# Designing a minibinder for a NifU-family protein

The target is a bacterial NIF system FeS cluster assembly NifU N-terminal domain-containing protein, possibly just one domain of it.

Target sequence: MHNPTVLDHFQNPRNAGELPPPAVTVEVTNPVCGDILRLSVLVEEGQLREARFKAKGCVASIACGSLLTELAIGKTLEEAGRVTAAEVAAGIGGLPPESGHASVLAEDAIKAALKAVPHEARRRQR

Starting binder sequence: MTKEELKKALLERFGLYVDDDFIDYLLYERGDFYDPDLGEEENIERFRKEAREWFKEHLGWSDFPQ

The two are predicted to dock like this:
């Protein structure tokens, strides 16, 4: 049975959806279980202005995707690049060992998204 | 049909992985689409359709395959 924070993020996903260009959209998968997390980020002046996610798989993966968007919005690229699976797991109220893959998938998604951000979006306004 | 059999069928036939908690949620929170008087094939398809609608409604996943 999942904790109340996991259930809330699962039943009421934050920032669900996808963003159109110029936002960057990436998709990461867990090849063992098949969970998929698709993450869209809009970066302006070196900051994540918006993030939206889609996920399919287990309850924990959907919940972690939701939490990840809340952690990421408003961060600089440098700050967002430091988000870890452990931080995601702590933010969702802790994950049982069998669900630890969910926080790893979320970290993979933000790392992949940041790699895809175009150089122009990384610049801070002069 | 057990939850394990349903999960296996969804994964093998449609590439859809969901866990026990997701299945329990759909069965108890989204109504009575499952009917024990129907065959396994029909109930698998009904579950797939309900899951597709859940992902569309809650995550905007309109390109959900199959």
């Amino acid at each position: 049975m999942h904790n109340p924070t996991v259930l809330d993020h699962f039943q009421n996903p934050r920032n669900a959806g996808e963003l159109p260009p110029p936002a960057v959209t990436v998709e990461v998968t867990n090849p063992v279980c098949g969970d998929i997390l698709r993450l869209s980020v809009l970066v302006e002046e070196g900051q994540l202005r918006e993030a939206r996610f889609k996920a399919k798989g287990c309850v924990a993966s959907i919940a972690c995707g939701s939490l990840l968007t809340e952690l990421a919005i408003g961060k600089t690229l440098e700050e967002a690049g430091r988000v870890t699976a452990a931080e995601v797991a702590a933010g969702i109220g802790g994950l049982p060992p069998e669900s630890g893959h969910a926080s790893v998938l979320a970290e993979d998604a933000i790392k992949a998204a940041l790699k895809a951000v175009p150089h122009e979006a990384r610049r801070r306004q002069r | 049909m057990t939850k394990e059999e349903l999960k296996k069928a969804l994964l093998e036939r449609f590439g859809l992985y969901v866990d026990d908690d997701f299945i329990d949620y759909l069965l108890y929170e989204r109504g009575d689409f499952y009917d024990p008087d129907l065959g396994e094939e029909e109930n698998i398809e009904r579950f797939r359709k309900e899951a597709r609608e859940w992902f569309k409604e809650h995550l905007g996943w309109s390109d959900f395959p199959q």

All structures and substitution effects described here come from computational prediction, not from measurement.

## Aromatic and aliphatic contacts on helices 2 and 3

What does Phe22Tyr do in the binder's helix 2?

Result: The variant ranks far below the starting design, which remains the template, the best design so far. Phe22 lies against target Phe10 and Ile62, a nonpolar patch that may not accommodate an added hydroxyl. The variant cannot be placed reliably on the target.

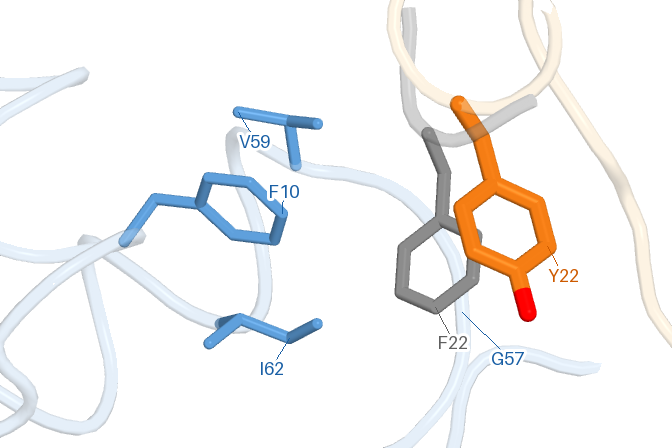
Phe22Tyr overlaid on the template's pose near target Phe10 and Ile62, with the old side chain gray, the new one orange and target residues blue. These views use one predicted model apiece and draw its polar contacts as dashes; some don't hold up in repeat predictions, and the text doesn't count them.

How do Leu59Arg and Ser62Tyr fare together?

Result: Predicted affinity drops sharply. Leu59, on helix 3, nestles against target Pro13, Phe53 and Ala55, while loop residue Ser62 makes no lasting contact. A charge may suit that nonpolar site poorly, but the variant's placement is uncertain and neither change is isolated.

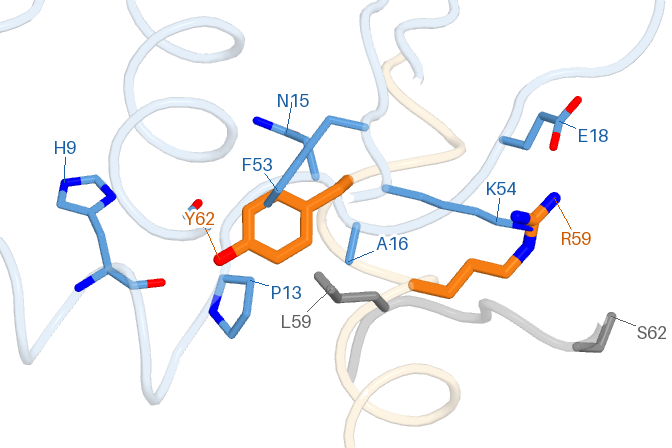
Leu59Arg and Ser62Tyr overlaid on the template's pose near target Pro13, Ala16 and Phe53.

What happens with His58Trp on helix 3?

Result: It ranks lower. His58 only grazes target Gln11, Pro13 and Ala16. Tryptophan may be too bulky here, though there is no dependable pose to confirm it.

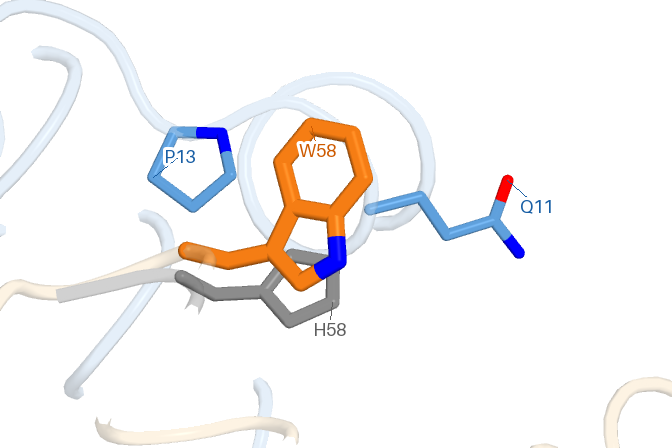
His58Trp beside target Gln11 and Pro13.

## Position 21 and the binder's periphery

What comes of pairing Asp21Met with Arg48Tyr?

Result: The pair is favored by the calculation and becomes the template. On helix 2, Met21 still touches target His2 and Val59 but gives up aspartate's hydrogen bond to His2. Position 48, on helix 3, has no persistent contact before or after, so the contacts leave the gain unexplained.

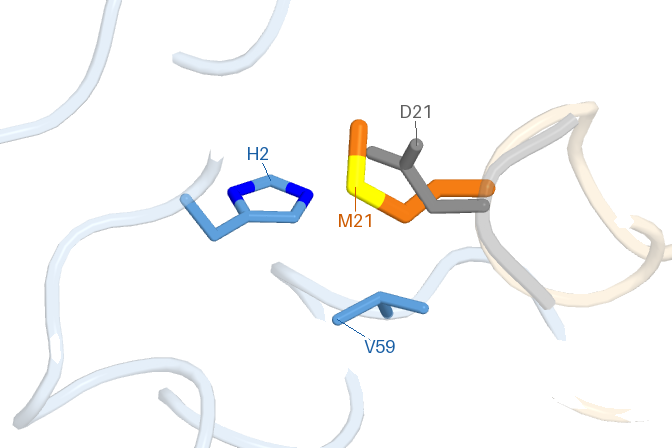
Asp21Met beside target His2 and Val59.

And if Met21Asp reverses one of those substitutions?

Result: Predicted affinity increases, making this the new template. Asp21 recovers its hydrogen bond to target His2, a plausible source of the gain. Only Arg48Tyr now differs from the start, so it appears helpful even without a steady contact.

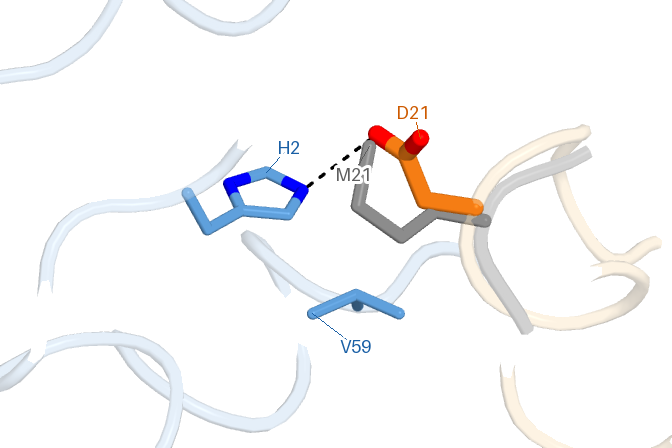
Met21Asp beside target His2 and Val59.

Does Ser62Glu make a difference?

Result: The ranking is essentially unchanged, and Ser62 stays. Neither side chain engages the target consistently from this loop.

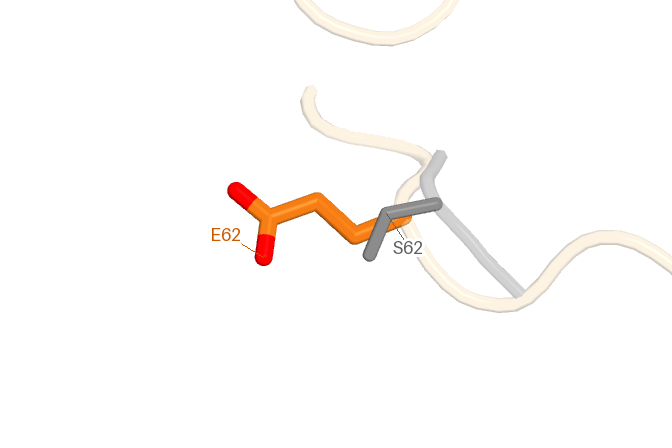
Ser62Glu, with no target residue near enough to draw.

## The central aromatics and the loop before helix 2

What is the combined effect of Asp21Asn, Phe22Leu and Phe55Val?

Result: They are predicted to destabilize the complex greatly. In the template, Asp21 bonds to target His2, Phe22 meets target Phe10, and Phe55 rests on target Lys56 and Ile62. Replacing both rings with smaller groups could leave gaps, but no clear binding mode emerges.

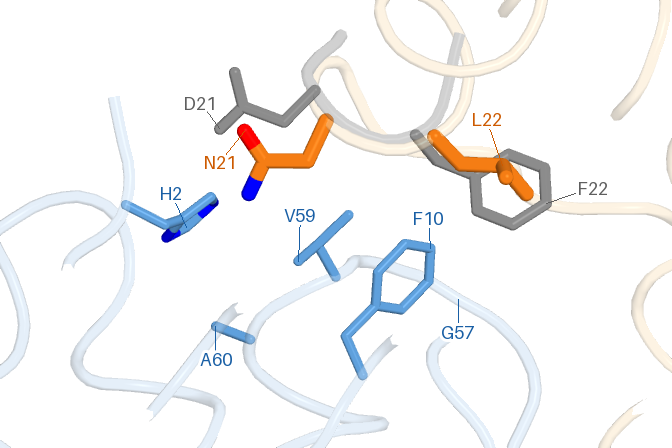
Asp21Asn and Phe22Leu overlaid on the template's pose near target His2, Phe10 and Val59.

How does the loop respond to Leu16His and Val18Ala?

Result: This variant ranks much lower. Leu16 just brushes target Lys56, as Val18 does target Gly57, and the variant has no trustworthy pose. Such light contacts hardly explain the drop; perhaps these residues support the loop's shape.

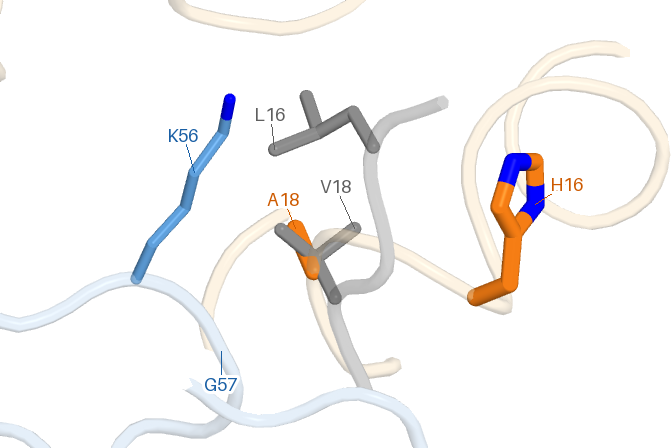
Leu16His and Val18Ala near target Lys56 and Gly57.

What about Asp21Pro, Phe22Tyr and His58Phe?

Result: The calculation strongly disfavors them. Proline cannot make Asp21's hydrogen bond to target His2, Phe22Tyr was already costly beside target Phe10, and His58Phe alters a contact with target Pro13. With the pose unresolved, their contributions remain unclear.

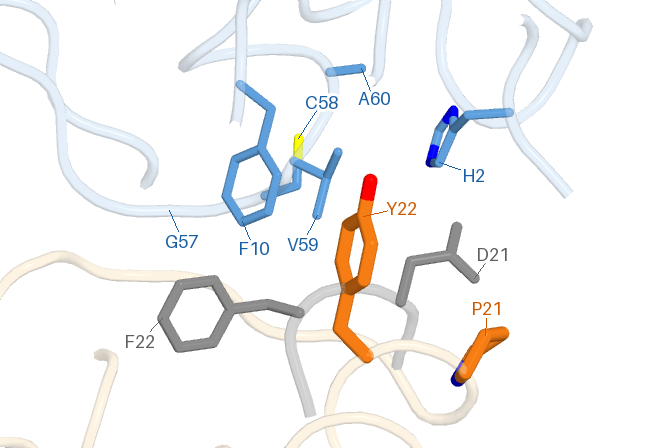
Asp21Pro and Phe22Tyr overlaid on the template's pose near target His2, Phe10 and Val59.

Where does a variant with Tyr17Ile and Phe55Trp rank?

Result: Far below the template. Tyr17 spreads across target Cys33, Gly34, Asp35 and Gly57, a surface that isoleucine may cover poorly. Tryptophan might also crowd target Lys56 and Ile62, although the new geometry is too uncertain to tell.

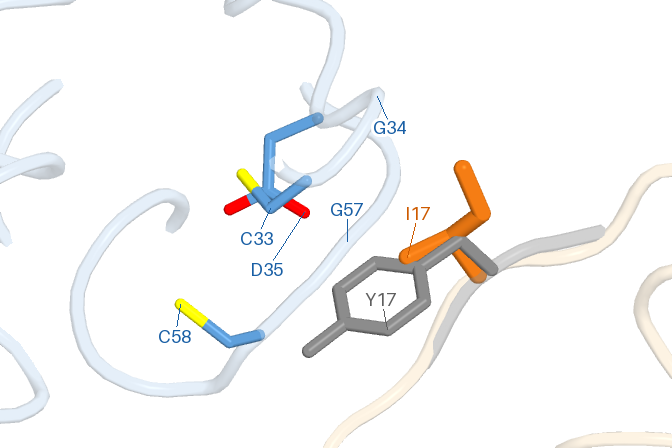
Tyr17Ile near target Cys33, Gly34, Asp35 and Gly57.

What follows from Asp21Asn with Phe22Trp?

Result: Predicted affinity decreases. Trp22 still reaches target Phe10, but Asn21 touches target His2 without the hydrogen bond and loses target Val59. Binder Phe55 also parts from target Ile62. Any of these losses could contribute.

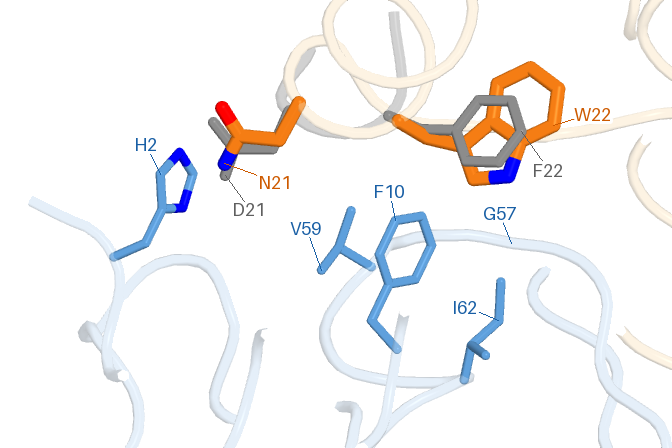
Asp21Asn and Phe22Trp near target His2, Phe10, Val59 and Ile62.

How does the calculation treat Tyr25Glu, Trp54Ile and His58Tyr?

Result: The set is heavily disfavored. Tyr25 normally leans on target Phe10 and Gln11, Trp54 on target Phe10 and Ile62, and His58 on target Pro13. Stripping rings from around Phe10 may be responsible, but the variant yields no reliable complex to inspect.

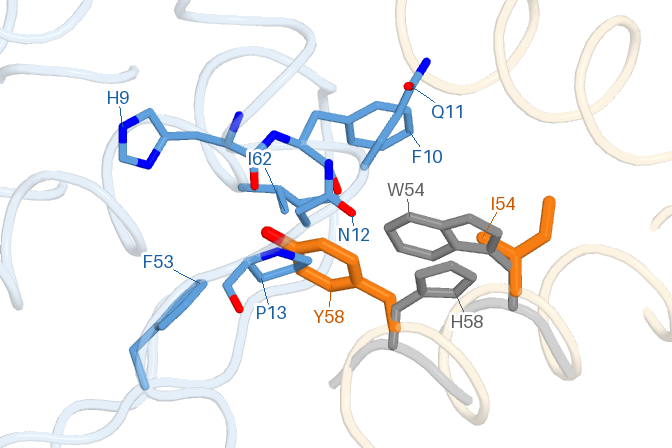
Trp54Ile and His58Tyr overlaid on the template's pose near target Phe10, Pro13 and Ile62.

## Around target Ile62 and Val59

What does Phe55Met do alone?

Result: It is predicted to destabilize the complex. Met55 keeps target Lys56 but loses target Ile62, as does binder Trp54. Binder Leu59 picks up Ile62, apparently without making up the difference.

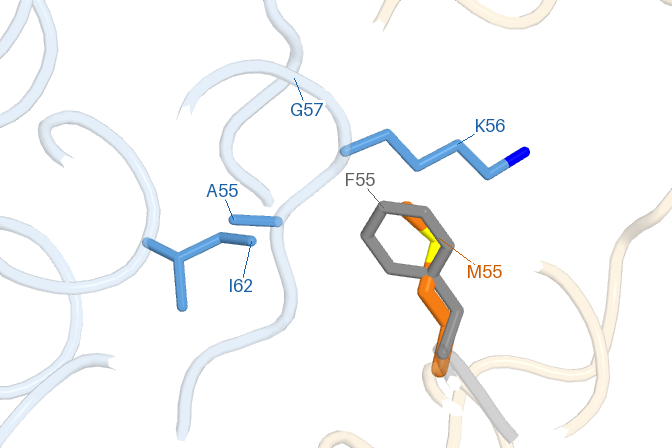
Phe55Met near target Lys56 and Ile62.

What happens when Glu45Lys accompanies Leu59Phe?

Result: The variant ranks higher, and both substitutions enter the template. Phe59 retains target Pro13, Phe53 and Ala55 and extends to Ala16, Lys54 and Ile62. Binder Trp61 gains a hydrogen bond to the target's Ala55 backbone. Position 45 has no steady contact either way, so fuller packing by the ring is the likelier explanation, though it is not tested alone.

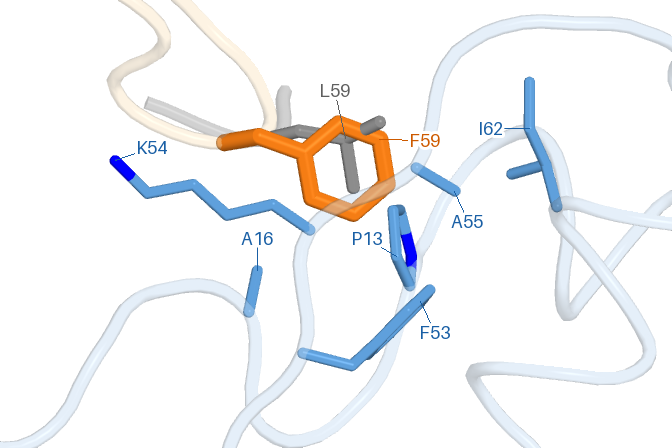
Leu59Phe among target Pro13, Ala16, Phe53, Lys54, Ala55 and Ile62.

How do Val18Leu, Asp21Met and Phe55Met fare on this template?

Result: They are predicted to stabilize the complex, and all are carried forward. Met21 loses the hydrogen bond but adds the nonpolar target Val6 and Leu7 to its contacts with His2 and Val59. Met55 holds target Lys56 and Ile62 while releasing Ala55, and Leu18, like valine, only skims target Gly57.

Elsewhere, binder Leu11 reaches target Cys33, the binder's Gly15 backbone bonds to target Lys56, and binder Tyr17 trades target Gly34, Asp35 and Gly57 for Cys58. Each methionine ranked lower in an earlier single comparison, so their value may depend on context, or Leu18 may outweigh their cost.

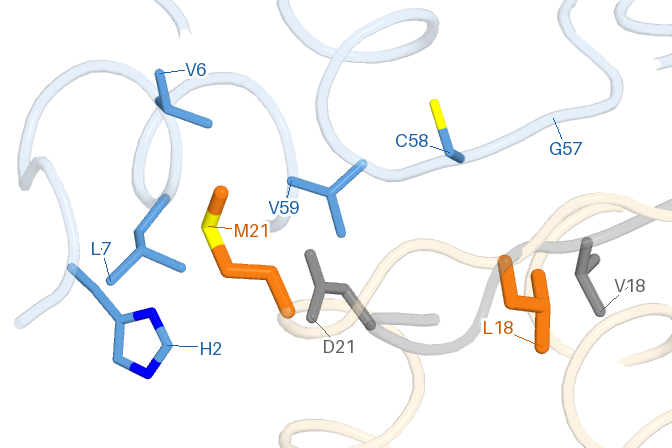
Val18Leu and Asp21Met near target His2, Val6, Leu7, Gly57 and Val59.

## From the outer positions to target Lys56 and Phe10

What is the effect of Asp32Val and Ile44Val?

Result: Predicted affinity falls steeply. Neither position has a stable target contact before or after. Yet binder Gly15 and Gly60 lose their backbone hydrogen bonds to target Lys56 and Lys54, and binder Met55 leaves target Ile62. Binder Trp54 and His58 gain contacts with target Ile62 and Pro13, respectively. The effect seems indirect, perhaps through a shift in the helices.

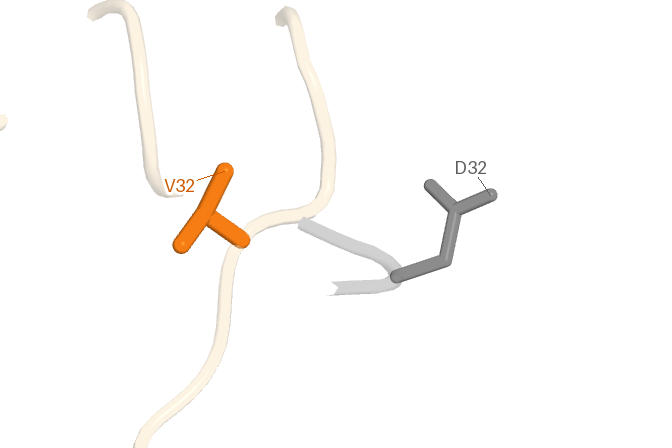
Asp32Val, with the old binder overlaid on the new pose and no target residue near enough to draw.

How do Phe14Tyr and Gly39Ser compare with the template?

Result: They rank much lower. Position 14, on helix 1, loses its faint touch on target Lys56, while loop position 39 stays unengaged. Binder Leu11 leaves target Cys33, and binder Gly15 loses its bond to Lys56. These losses may outweigh new contacts with target Pro13, Ile36 and Lys54 and the separation of like charges on binder Asp20 and target Glu98.

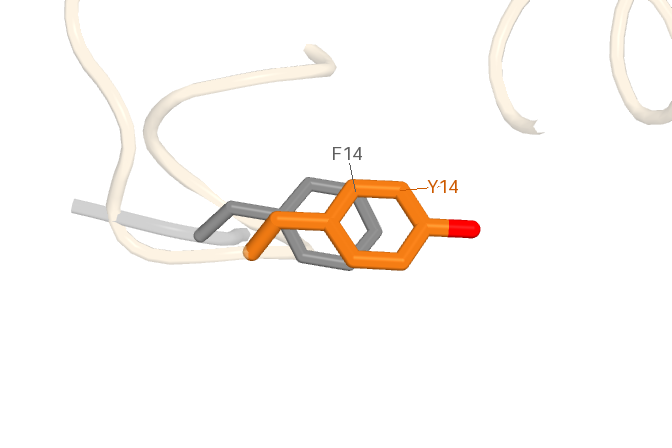
Phe14Tyr, with no target residue near enough to draw.

What do Leu16Gly and Phe22Leu do together?

Result: The calculation disfavors them by a wide margin. In this template, Leu16 sits against target Lys56, and Phe22 against target Phe10, Cys58 and Val59. Glycine may loosen the loop and leucine may underfill the ring's site, but the variant's position is poorly defined.

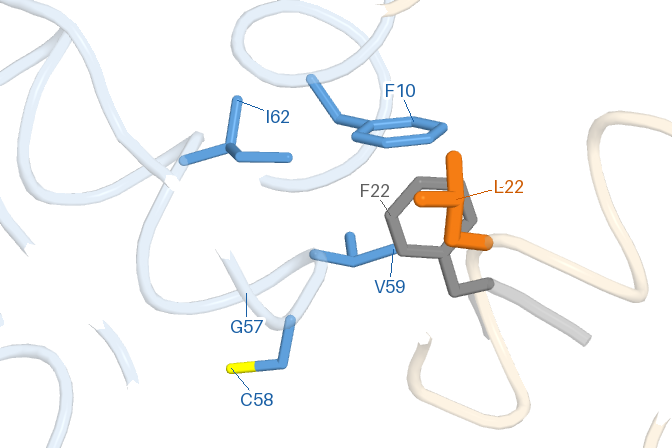
Phe22Leu near target Phe10, Cys58 and Val59.

## The interface as a whole

The best design carries Val18Leu, Asp21Met, Glu45Lys, Arg48Tyr, Phe55Met and Leu59Phe. It ranks far above the start, and its interface is predicted with confidence.

Final binder sequence: MTKEELKKALLERFGLYLDDMFIDYLLYERGDFYDPDLGEEENIKRFYKEAREWMKEHFGWSDFPQ

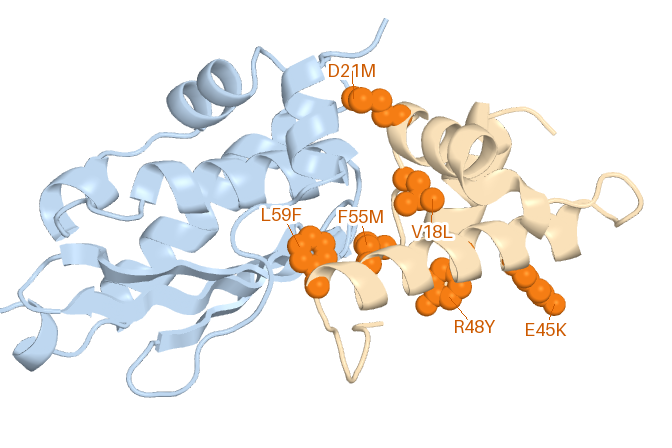
The final complex, with the target pale blue, the binder pale orange and side chains that differ from the start as orange spheres.

The predictions favor a binder that surrounds target Phe10 with aromatic rings, here Phe22, Tyr25 and Trp54. They also favor a large nonpolar residue, Phe59, among target Pro13, Phe53 and Ile62. Binder positions 21 and 55 appear to depend on context: aspartate and phenylalanine rank higher in single comparisons, while the best design uses methionines to reach target Val6 and Leu7, and Lys56 and Ile62.

Polar contacts border this modelled core. Binder Lys7 forms a salt bridge with target Glu98, which also hydrogen-bonds to binder Tyr17. Binder Asp19 bonds to the target backbone at Val59 and Ala60, while binder Gly15, Gly60, Trp61 and Pro65 hydrogen-bond along target Lys54 to Lys56.

The predictions argue against replacing Phe22, since every variant that does so ranks lower, and against tryptophan at binder position 58. More tentatively, because the evidence comes from combined substitutions, they disfavor a charge at 59, smaller side chains at 16 to 18, and removing the rings at 25 and 54. Positions outside the interface also deserve care, as substitutions there move predicted affinity in both directions.